# Fitting a nanobody to a helical surface of a HEPN protein

How can a binder cover a surface where greasy and charged side chains sit side by side? Burying nonpolar groups is usually favorable, but a charge stripped of water needs a polar partner in return. This helical site on a HEPN domain-containing protein from Methanobacteriaceae presents both kinds of chemistry. Every structure and binding outcome here is a computed prediction, and none comes from an assay.

Target sequence: MSEIDEYMDKANDKLISAKALYDIGQFATSVSACYYCMFNTAKALLIIKGFKPKTHKGVISLFGQEYVLNDSFDRRISKYLSSTQSLRESADYEAVDNINENIAYDSIVNAELFMKEAKKFL

Starting nanobody: QVQLQESGGGLVQAGGSLRLSCAASGSSLSIYAVGWYRQAPGKEREFVAAINFLDRTNYADSVKGRFTISRDNAKNTVYLQMNSLKPEDTAVYYCAVRRGSNSSNYYWGQGTQVTVSS

This is the structural model for those sequences.
Amino acid sequence: MSEIDEYMDKANDKLISAKALYDIGQFATSVSACYYCMFNTAKALLIIKGFKPKTHKGVISLFGQEYVLNDSFDRRISKYLSSTQSLRESADYEAVDNINENIAYDSIVNAELFMKEAKKFL
Amino acid sequence: QVQLQESGGGLVQAGGSLRLSCAASGSSLSIYAVGWYRQAPGKEREFVAAINFLDRTNYADSVKGRFTISRDNAKNTVYLQMNSLKPEDTAVYYCAVRRGSNSSNYYWGQGTQVTVSS
């Protein structure tokens, strides 16, 4: 199994987890899983181009550089990675968060759309 | 962009049944919550039924036990099975895809007329 396939398997596992967490009302944790779904997807795409960044910032920056600035990956969908990162950081850092059902629902849809767009490159 | 096409409406006698279909193009319905709404003449559009991406369903009290929402992902279609129809069910029925947390972020179909005669 290729390293690309391993990251895509991890992405799919995170999406499954996000949906299960959503179903039991764990919305902040669901959003975090959505982020990791997209994060692992982005890492898979970067490996295709020979990049293996080791930090969240590195992944997001290189993904923007290699897939978004050249108009290959949909710009609207690409923003889901960074916006969900911001939501995840808010949820992980603060004792009280504003992550509700609507935000988790949107994050799951966005993660699905991100994976679908990414599959065009695999 | 999701485009939605309702079908299956028509004229039916009270006590009868109809099945409405909502076929989608442009995106897979399996990733969204999808709902049915209805609007009778002179009334506000009202919620009827919804199904989410985990196939959890939700119904308005006025239709519980009579209507069933379902999804066929292979056909990219959502259905509303309407049994034990009443004249009060007469309305234009709309399929809607939830695209965001704001109601203005729904994608709507054009609607299909259901008329229930006594």

Residues are numbered sequentially along each chain, not by an antibody scheme. Each variant is made from, and compared with, the best design so far, called the parent. The edits fall in the nanobody's binding loops, CDR1, CDR2 and CDR3.

## 1. R98K and R99S

In the binder's CDR3, Arg98 forms a salt bridge with target Glu101, hydrogen-bonds to Asn102, and meets Tyr105 through packing and a backbone hydrogen bond. Its neighbor Arg99 hydrogen-bonds to target Tyr80. What happens with lysine and serine in their places?

Result: Predicted affinity decreases sharply, and the parent stays. No reliable binding pose emerges. Lysine keeps the charge but may be unable to reproduce arginine's spread of hydrogen bonds, though R99S could also contribute.

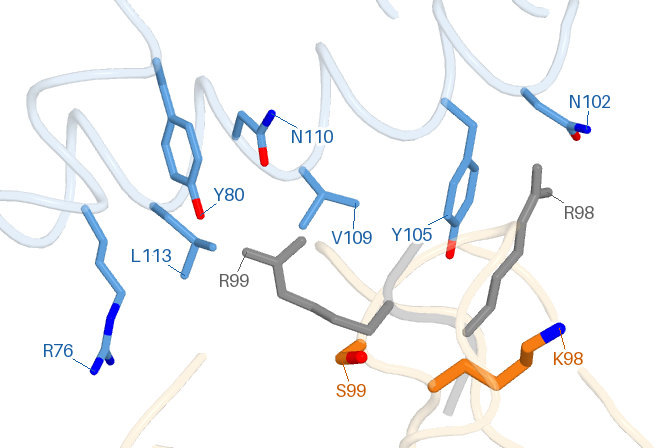
R98K and R99S near target Tyr80, Asn102 and Tyr105, with old side chains gray, new ones orange and target residues blue. These views use one predicted model apiece and draw its polar contacts as dashes; the text follows the consensus of the predictions, so the two can differ.

## 2. A33Y and S101I

Binder Ala33, in CDR1, rests against target Tyr105 and shares a backbone hydrogen bond with it, while Ser101 in CDR3 lies against target Asn102. How do larger side chains fare here?

Result: The variant is predicted to bind far more weakly and cannot be placed with confidence. The added bulk may keep the loops from approaching the helix closely.

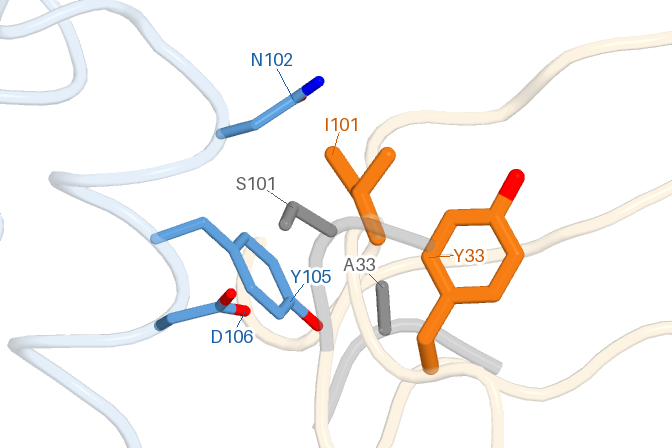
A33Y and S101I with target Asn102, Tyr105 and Asp106.

## 3. A33D and S101P

The same binder residues, Ala33 against target Tyr105 and Ser101 against target Asn102, now become aspartate and proline. What do a charge and a rigid ring do?

Result: Together they are predicted to weaken binding greatly. The pose is uncertain. Aspartate may be costly to bury against an aromatic ring, and proline may restrict the shape of CDR3.

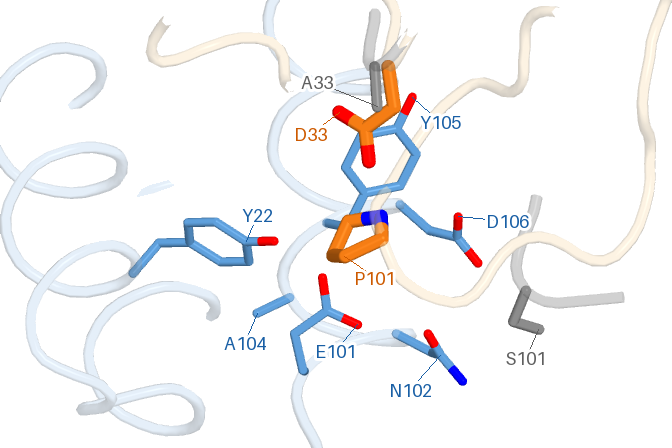
A33D and S101P laid onto the parent's pose, near target Tyr22, Asn102 and Tyr105.

## 4. R56D and S101P

Binder Arg56, in CDR2, forms a salt bridge with target Asp23. What follows when its charge is reversed and proline replaces binder Ser101 beside target Asn102?

Result: This variant is far inferior by the score, with no dependable pose. Two facing aspartates would be expected to repel, although the proline may share the blame.

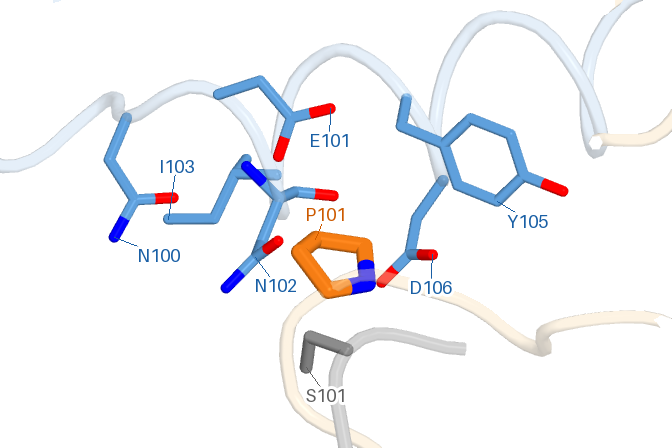
S101P laid onto the parent's pose, near target Asn102, Tyr105 and Asp106.

## 5. S28E and A33S

In the binder's CDR1, Ser28 grazes target Lys116, and Ala33 sits against target Tyr105. What is the effect of an acid at the first position and a hydroxyl at the second?

Result: Predicted affinity increases, and both edits enter the new parent. Ser33 keeps alanine's packing and backbone hydrogen bond, while Glu28 still only brushes target Lys116. Attraction between those opposite charges may help, but the nearly unchanged contacts do not explain the gain.

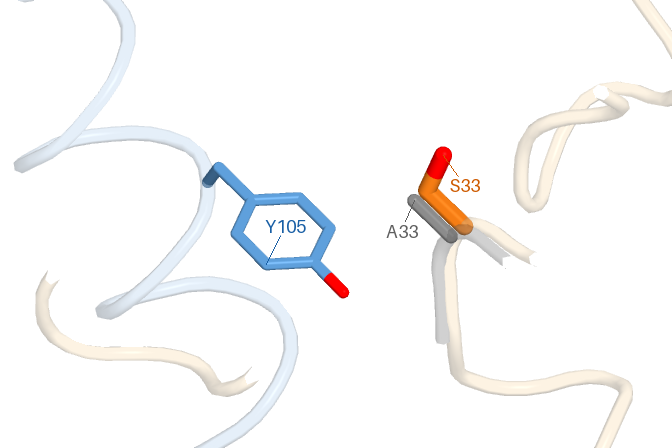
A33S beside target Tyr105.

## 6. I31R and F53V

Binder Ile31, in CDR1, leans on target Glu112 and Leu113. Binder Phe53, in CDR2, nestles among target Lys19, Tyr22, Tyr105 and Ile108. How do arginine and valine compare?

Result: Predicted affinity falls steeply, and no convincing complex forms in the model. Valine is probably too short to fill the ring's space. Arginine could in principle pair with target Glu112, but may suit the adjacent leucine poorly.

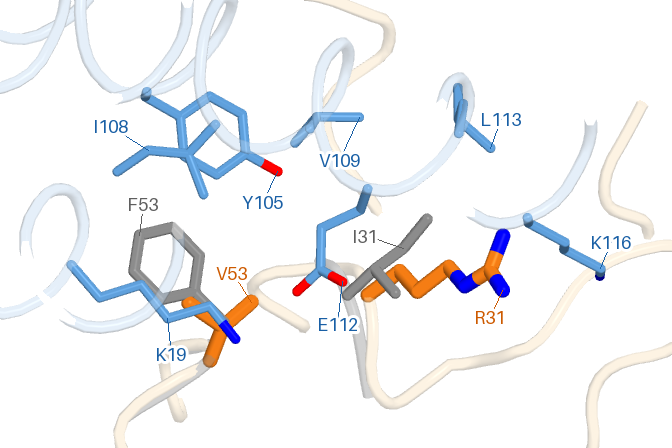
I31R and F53V laid onto the parent's pose, near target Lys19, Tyr105, Ile108, Glu112 and Leu113.

## 7. R56K and G100F

Binder Arg56 pairs with target Asp23, and Gly100 in CDR3 skims target Tyr105 and Asp106. What comes of exchanging one positive residue for another while giving the glycine position a ring?

Result: The pair is predicted to weaken binding severely, and the pose is unresolved. Since lysine preserves the charge, crowding by phenylalanine is a plausible cause, but neither edit is tested alone.

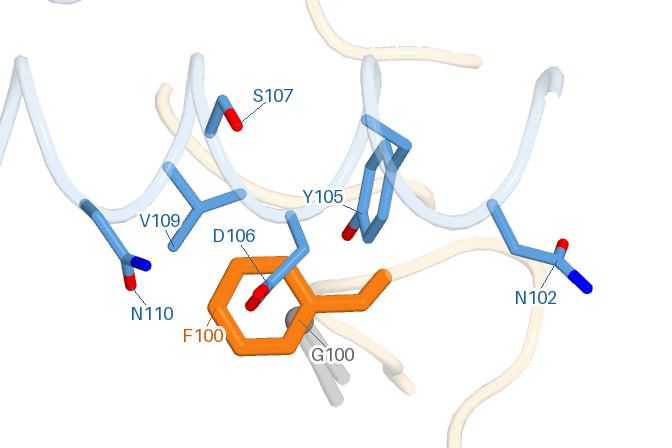
G100F laid onto the parent's pose, near target Tyr105, Asp106 and Val109.

## 8. F53I and S103D

Binder Phe53 contacts target Lys19, Tyr22, Tyr105 and Ile108, whereas Ser103 in CDR3 just reaches target Asn102. Where do isoleucine and aspartate take the design?

Result: It is predicted to bind much more weakly, and its placement is unreliable. Isoleucine is hydrophobic, but its branched shape may not substitute for a flat ring. The new aspartate also adds negative charge near an acidic stretch of the target.

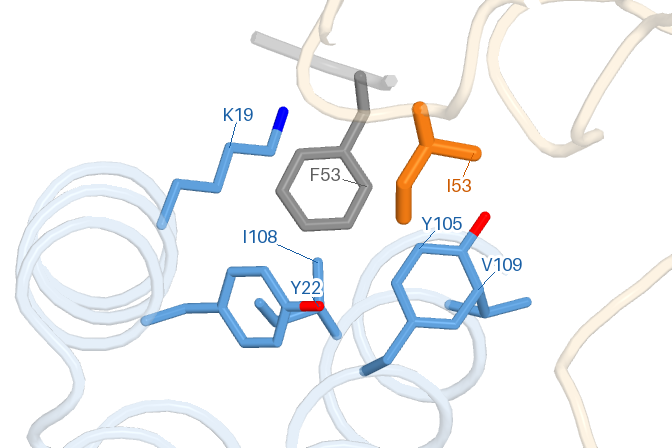
F53I with target Lys19, Tyr22, Tyr105 and Ile108.

## 9. Y32W and S33M

In the binder's CDR1, Tyr32 covers target Val109, and Ser33 lies against target Tyr105. What happens when both side chains become larger and more hydrophobic?

Result: The variant is far inferior by the score and has no trustworthy pose. Extra nonpolar surface helps only where it fits, and this part of the loop may have little room to spare.

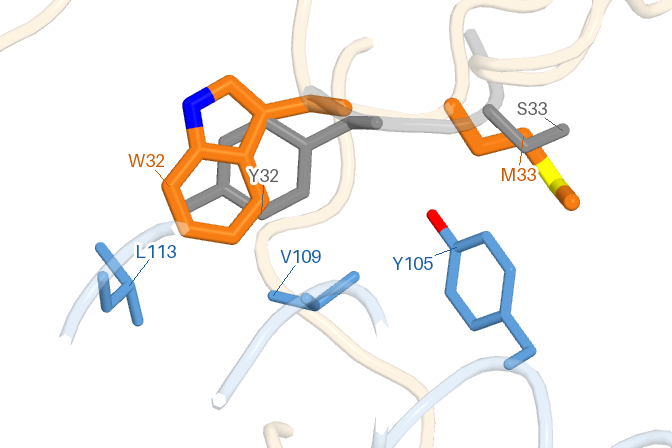
Y32W and S33M with target Tyr105, Val109 and Leu113.

## 10. Y32K and L54F

Binder Tyr32 touches target Val109, while Leu54 in CDR2 rests on target Lys19 and Asp23. What if the first gives up a ring for a charge and the second gains a ring?

Result: Predicted affinity decreases greatly. The nanobody adopts a different pose, with its Lys32 salt-bridged to target Asp13 and its Phe54 against target Met8, Lys119 and Leu122. The move suggests that the edits suit the original site poorly and that the new contacts do not compensate.

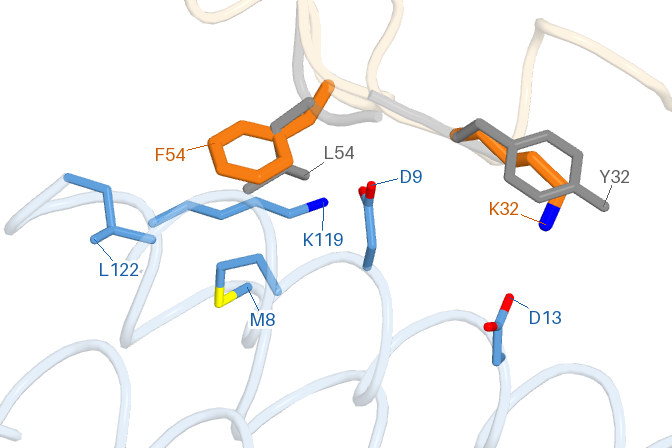
Y32K and L54F near target Met8, Asp13, Lys119 and Leu122, with the parent laid onto the variant's pose.

## 11. L54S and R56N

Binder Leu54 lies against target Lys19 and Asp23, and binder Arg56 makes a salt bridge to that same aspartate. How does CDR2 fare with two smaller, neutral, polar residues?

Result: The variant is predicted to bind more tightly and becomes the parent. Binder Ser54 and Asn56 both hydrogen-bond to target Asp23, and the binder's unedited Asn52 joins them. This network may satisfy the carboxylate better than a leucine and a long, flexible arginine do.

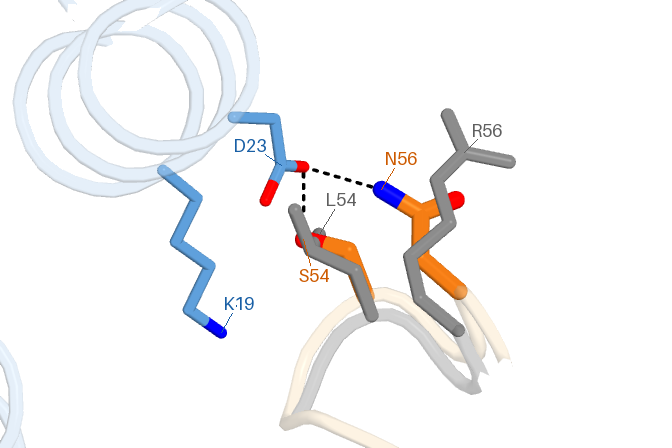
L54S and R56N with target Lys19 and Asp23.

## 12. S33W and S101H

Binder Ser33 has packing and a backbone hydrogen bond with target Tyr105, and in this parent binder Ser101 lightly touches target Asp106. What do aromatic rings at both positions bring?

Result: Predicted affinity drops a long way. Yet Trp33 keeps both interactions, and His101 packs against target Asn102 and hydrogen-bonds to Asp106. The contacts do not account for the loss; strain from fitting the larger rings is one possibility.

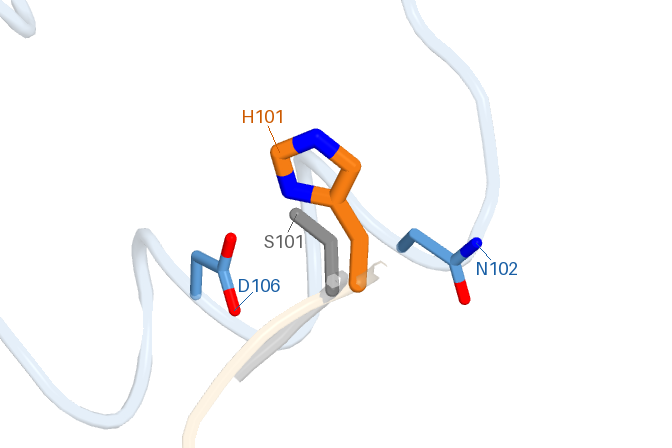
S101H with target Asn102 and Asp106.

## 13. R98I and R99K

Binder Arg98 engages target Glu101, Asn102 and Tyr105, while binder Arg99 now only grazes target Tyr105 and Asp106. What changes with isoleucine and lysine?

Result: These edits are predicted to weaken binding greatly. The pose shifts, Ile98 makes only a glancing contact with target Asn102, and Lys99 finds no consistent partner. Binder Ile31 also loses its packing against target Leu113, which suggests that Arg98 helps position the whole nanobody.

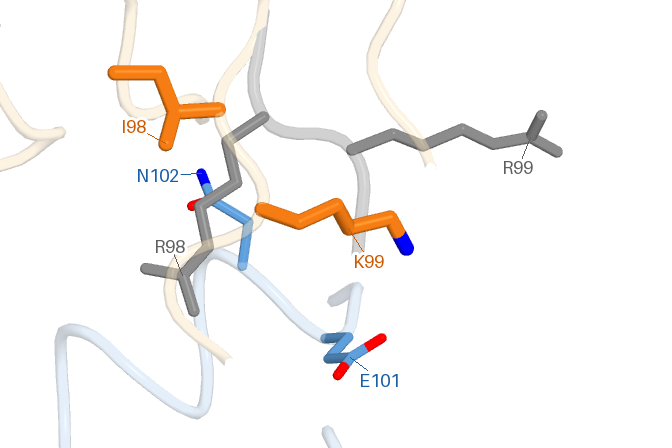
R98I and R99K near target Glu101 and Asn102, with the parent laid onto the variant's pose.

## 14. F53M and R99N

Binder Phe53 sits among target Lys19, Tyr22, Tyr105 and Ile108, and binder Arg99 brushes target Tyr105 and Asp106. How do a flexible methionine and a neutral asparagine perform?

Result: The variant is much inferior by the score, and no clear pose emerges. Methionine approaches phenylalanine in size but lacks its rigid face, which may matter beside the target's tyrosines. An effect of R99N cannot be excluded.

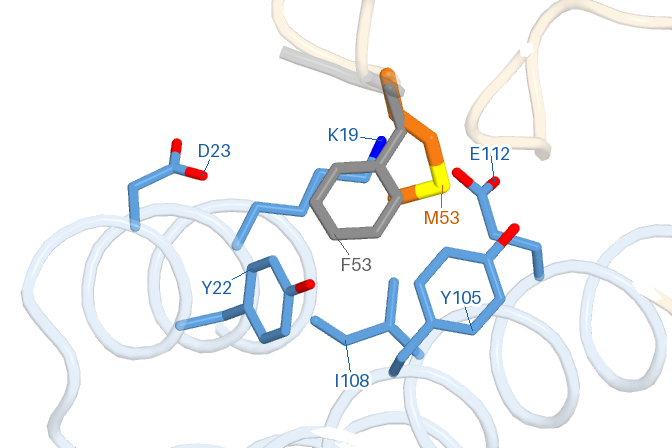
F53M laid onto the parent's pose, near target Lys19, Tyr22, Tyr105 and Ile108.

## 15. E28K and G100Q

In the current parent, binder Glu28 forms a salt bridge with target Lys116, and binder Gly100 skims target Tyr105 and Asp106. What follows from reversing the charge and replacing the glycine with glutamine?

Result: Predicted affinity decreases sharply, with the binding geometry left uncertain. Lysine facing lysine probably turns attraction into repulsion, and glutamine may crowd CDR3.

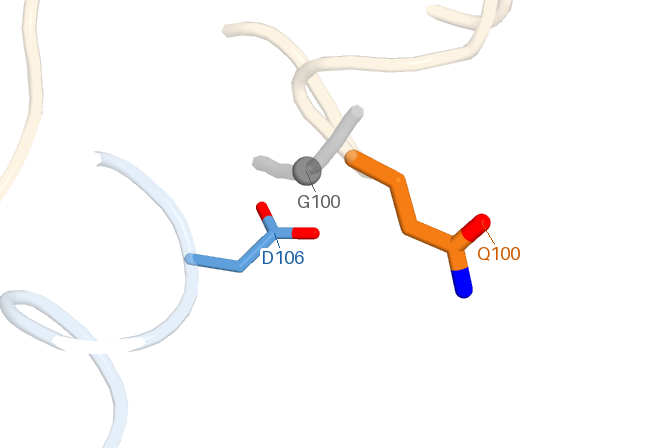
G100Q laid onto the parent's pose, beside target Asp106.

## 16. R99L and S101G

Binder Arg99 makes slight contact with target Tyr105 and Asp106, as does binder Ser101 with that aspartate. What do leucine and glycine do for this stretch of CDR3?

Result: They are predicted to strengthen binding, and both are carried forward. Gly101 makes a backbone hydrogen bond to target Asp106, while Leu99 only grazes target Tyr105 and Val109. Glycine may let the backbone settle closer to the helix, although its contribution cannot be separated from leucine's.

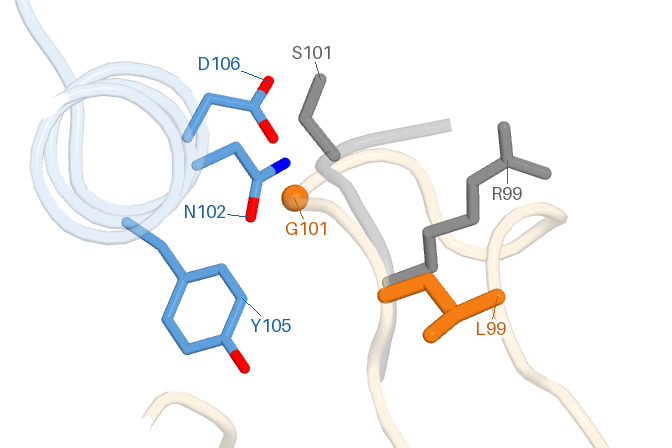
R99L and S101G with target Asn102, Tyr105 and Asp106.

## 17. S33H and F53E

Binder Ser33 and Phe53 both touch target Tyr105, and the phenylalanine also reaches target Lys19, Tyr22 and Ile108. How does the site receive histidine and glutamate?

Result: The variant is predicted to bind far more weakly and lacks a credible pose. Despite the nearby lysine, glutamate probably pays heavily for entering a largely nonpolar spot close to target Asp23. Histidine may add crowding.

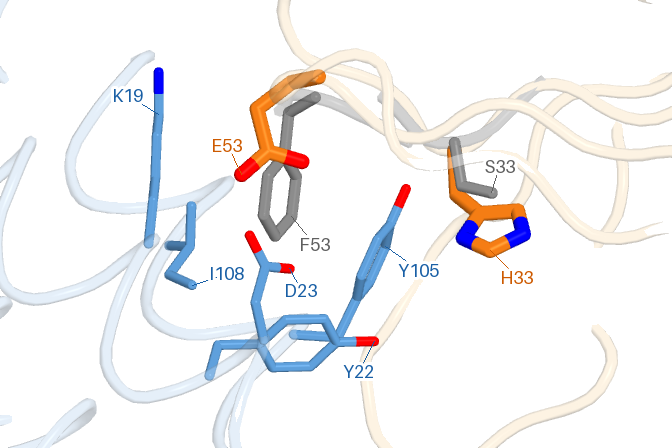
S33H and F53E laid onto the parent's pose, near target Lys19, Tyr22, Asp23 and Tyr105.

## 18. Y32L and N56D

Binder Tyr32 covers target Val109, and binder Asn56 hydrogen-bonds to target Asp23. What happens when the ring becomes aliphatic and the amide becomes an acid?

Result: A large decrease in predicted affinity follows, without a well-defined pose. Aspartate resembles asparagine in shape but lacks its side-chain hydrogen bond donor and likely repels target Asp23. Leucine may also cover the valine less well.

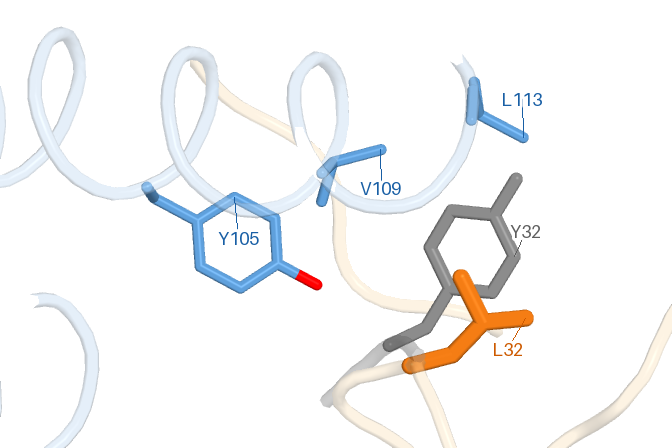
Y32L laid onto the parent's pose, near target Tyr105, Val109 and Leu113.

## 19. F53S and R98I

Binder Phe53 fits among target Lys19, Tyr22, Tyr105 and Ile108, while binder Arg98 bonds to target Glu101, Asn102 and Tyr105. What if the nonpolar position turns polar and the charged one nonpolar?

Result: The variant is far inferior by the score and cannot be positioned reliably, so the parent stays. The edits probably remove two central supports at once.

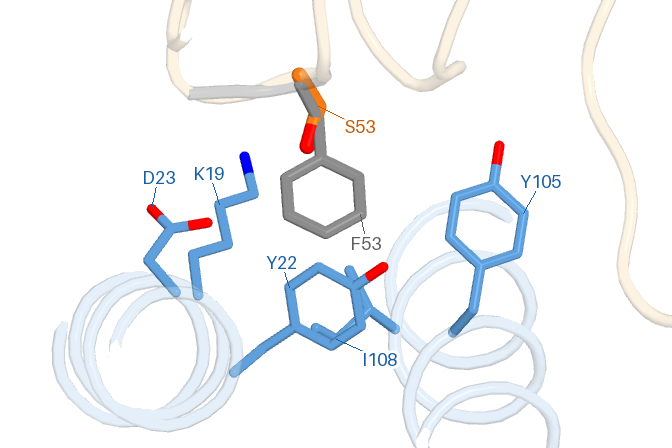
F53S laid onto the parent's pose, near target Lys19, Tyr22, Tyr105 and Ile108.

## What this target wants from a binder

The best design is variant 16, which carries S28E, A33S, L54S, R56N, R99L and S101G. It is far superior to the start by the score, and its interface is predicted with confidence.

Final sequence: QVQLQESGGGLVQAGGSLRLSCAASGSELSIYSVGWYRQAPGKEREFVAAINFSDNTNYADSVKGRFTISRDNAKNTVYLQMNSLKPEDTAVYYCAVRLGGNSSNYYWGQGTQVTVSS

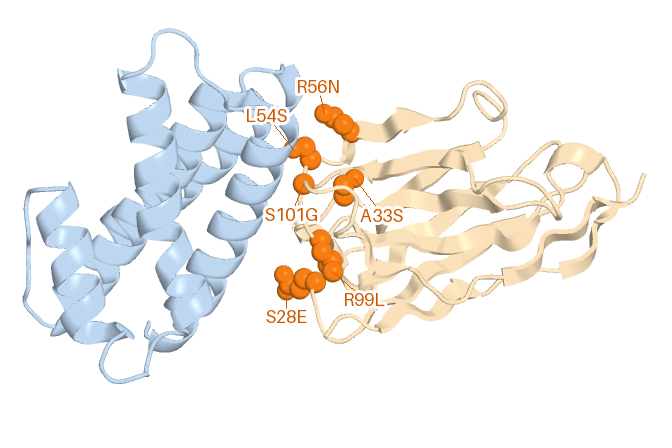
The final complex, with the target pale blue, the binder pale orange and side chains that differ from the start as orange spheres.

The predictions favor a binder built around target Tyr105. Binder Phe53 supplies an aromatic ring against that tyrosine and target Lys19, Tyr22 and Ile108, while binder Arg98 links it with target Glu101 and Asn102. Every variant replacing either binder residue fares far worse, although edits always come in pairs, so individual roles remain inferences.

In CDR1, the favored pattern is a small residue such as serine at position 33, Ile31 and Tyr32 over target Leu113 and Val109, and Glu28 opposite target Lys116. In CDR2, neutral hydrogen bond donors at 52, 54 and 56 suit target Asp23. In CDR3, the predictions favor glycines at 100 and 101 beside target Asp106, and accept leucine at 99.

They disfavor an acid at binder position 56, bulky side chains at 33, 100 or 101, and any trade of the central phenylalanine or arginine, even for a similar residue.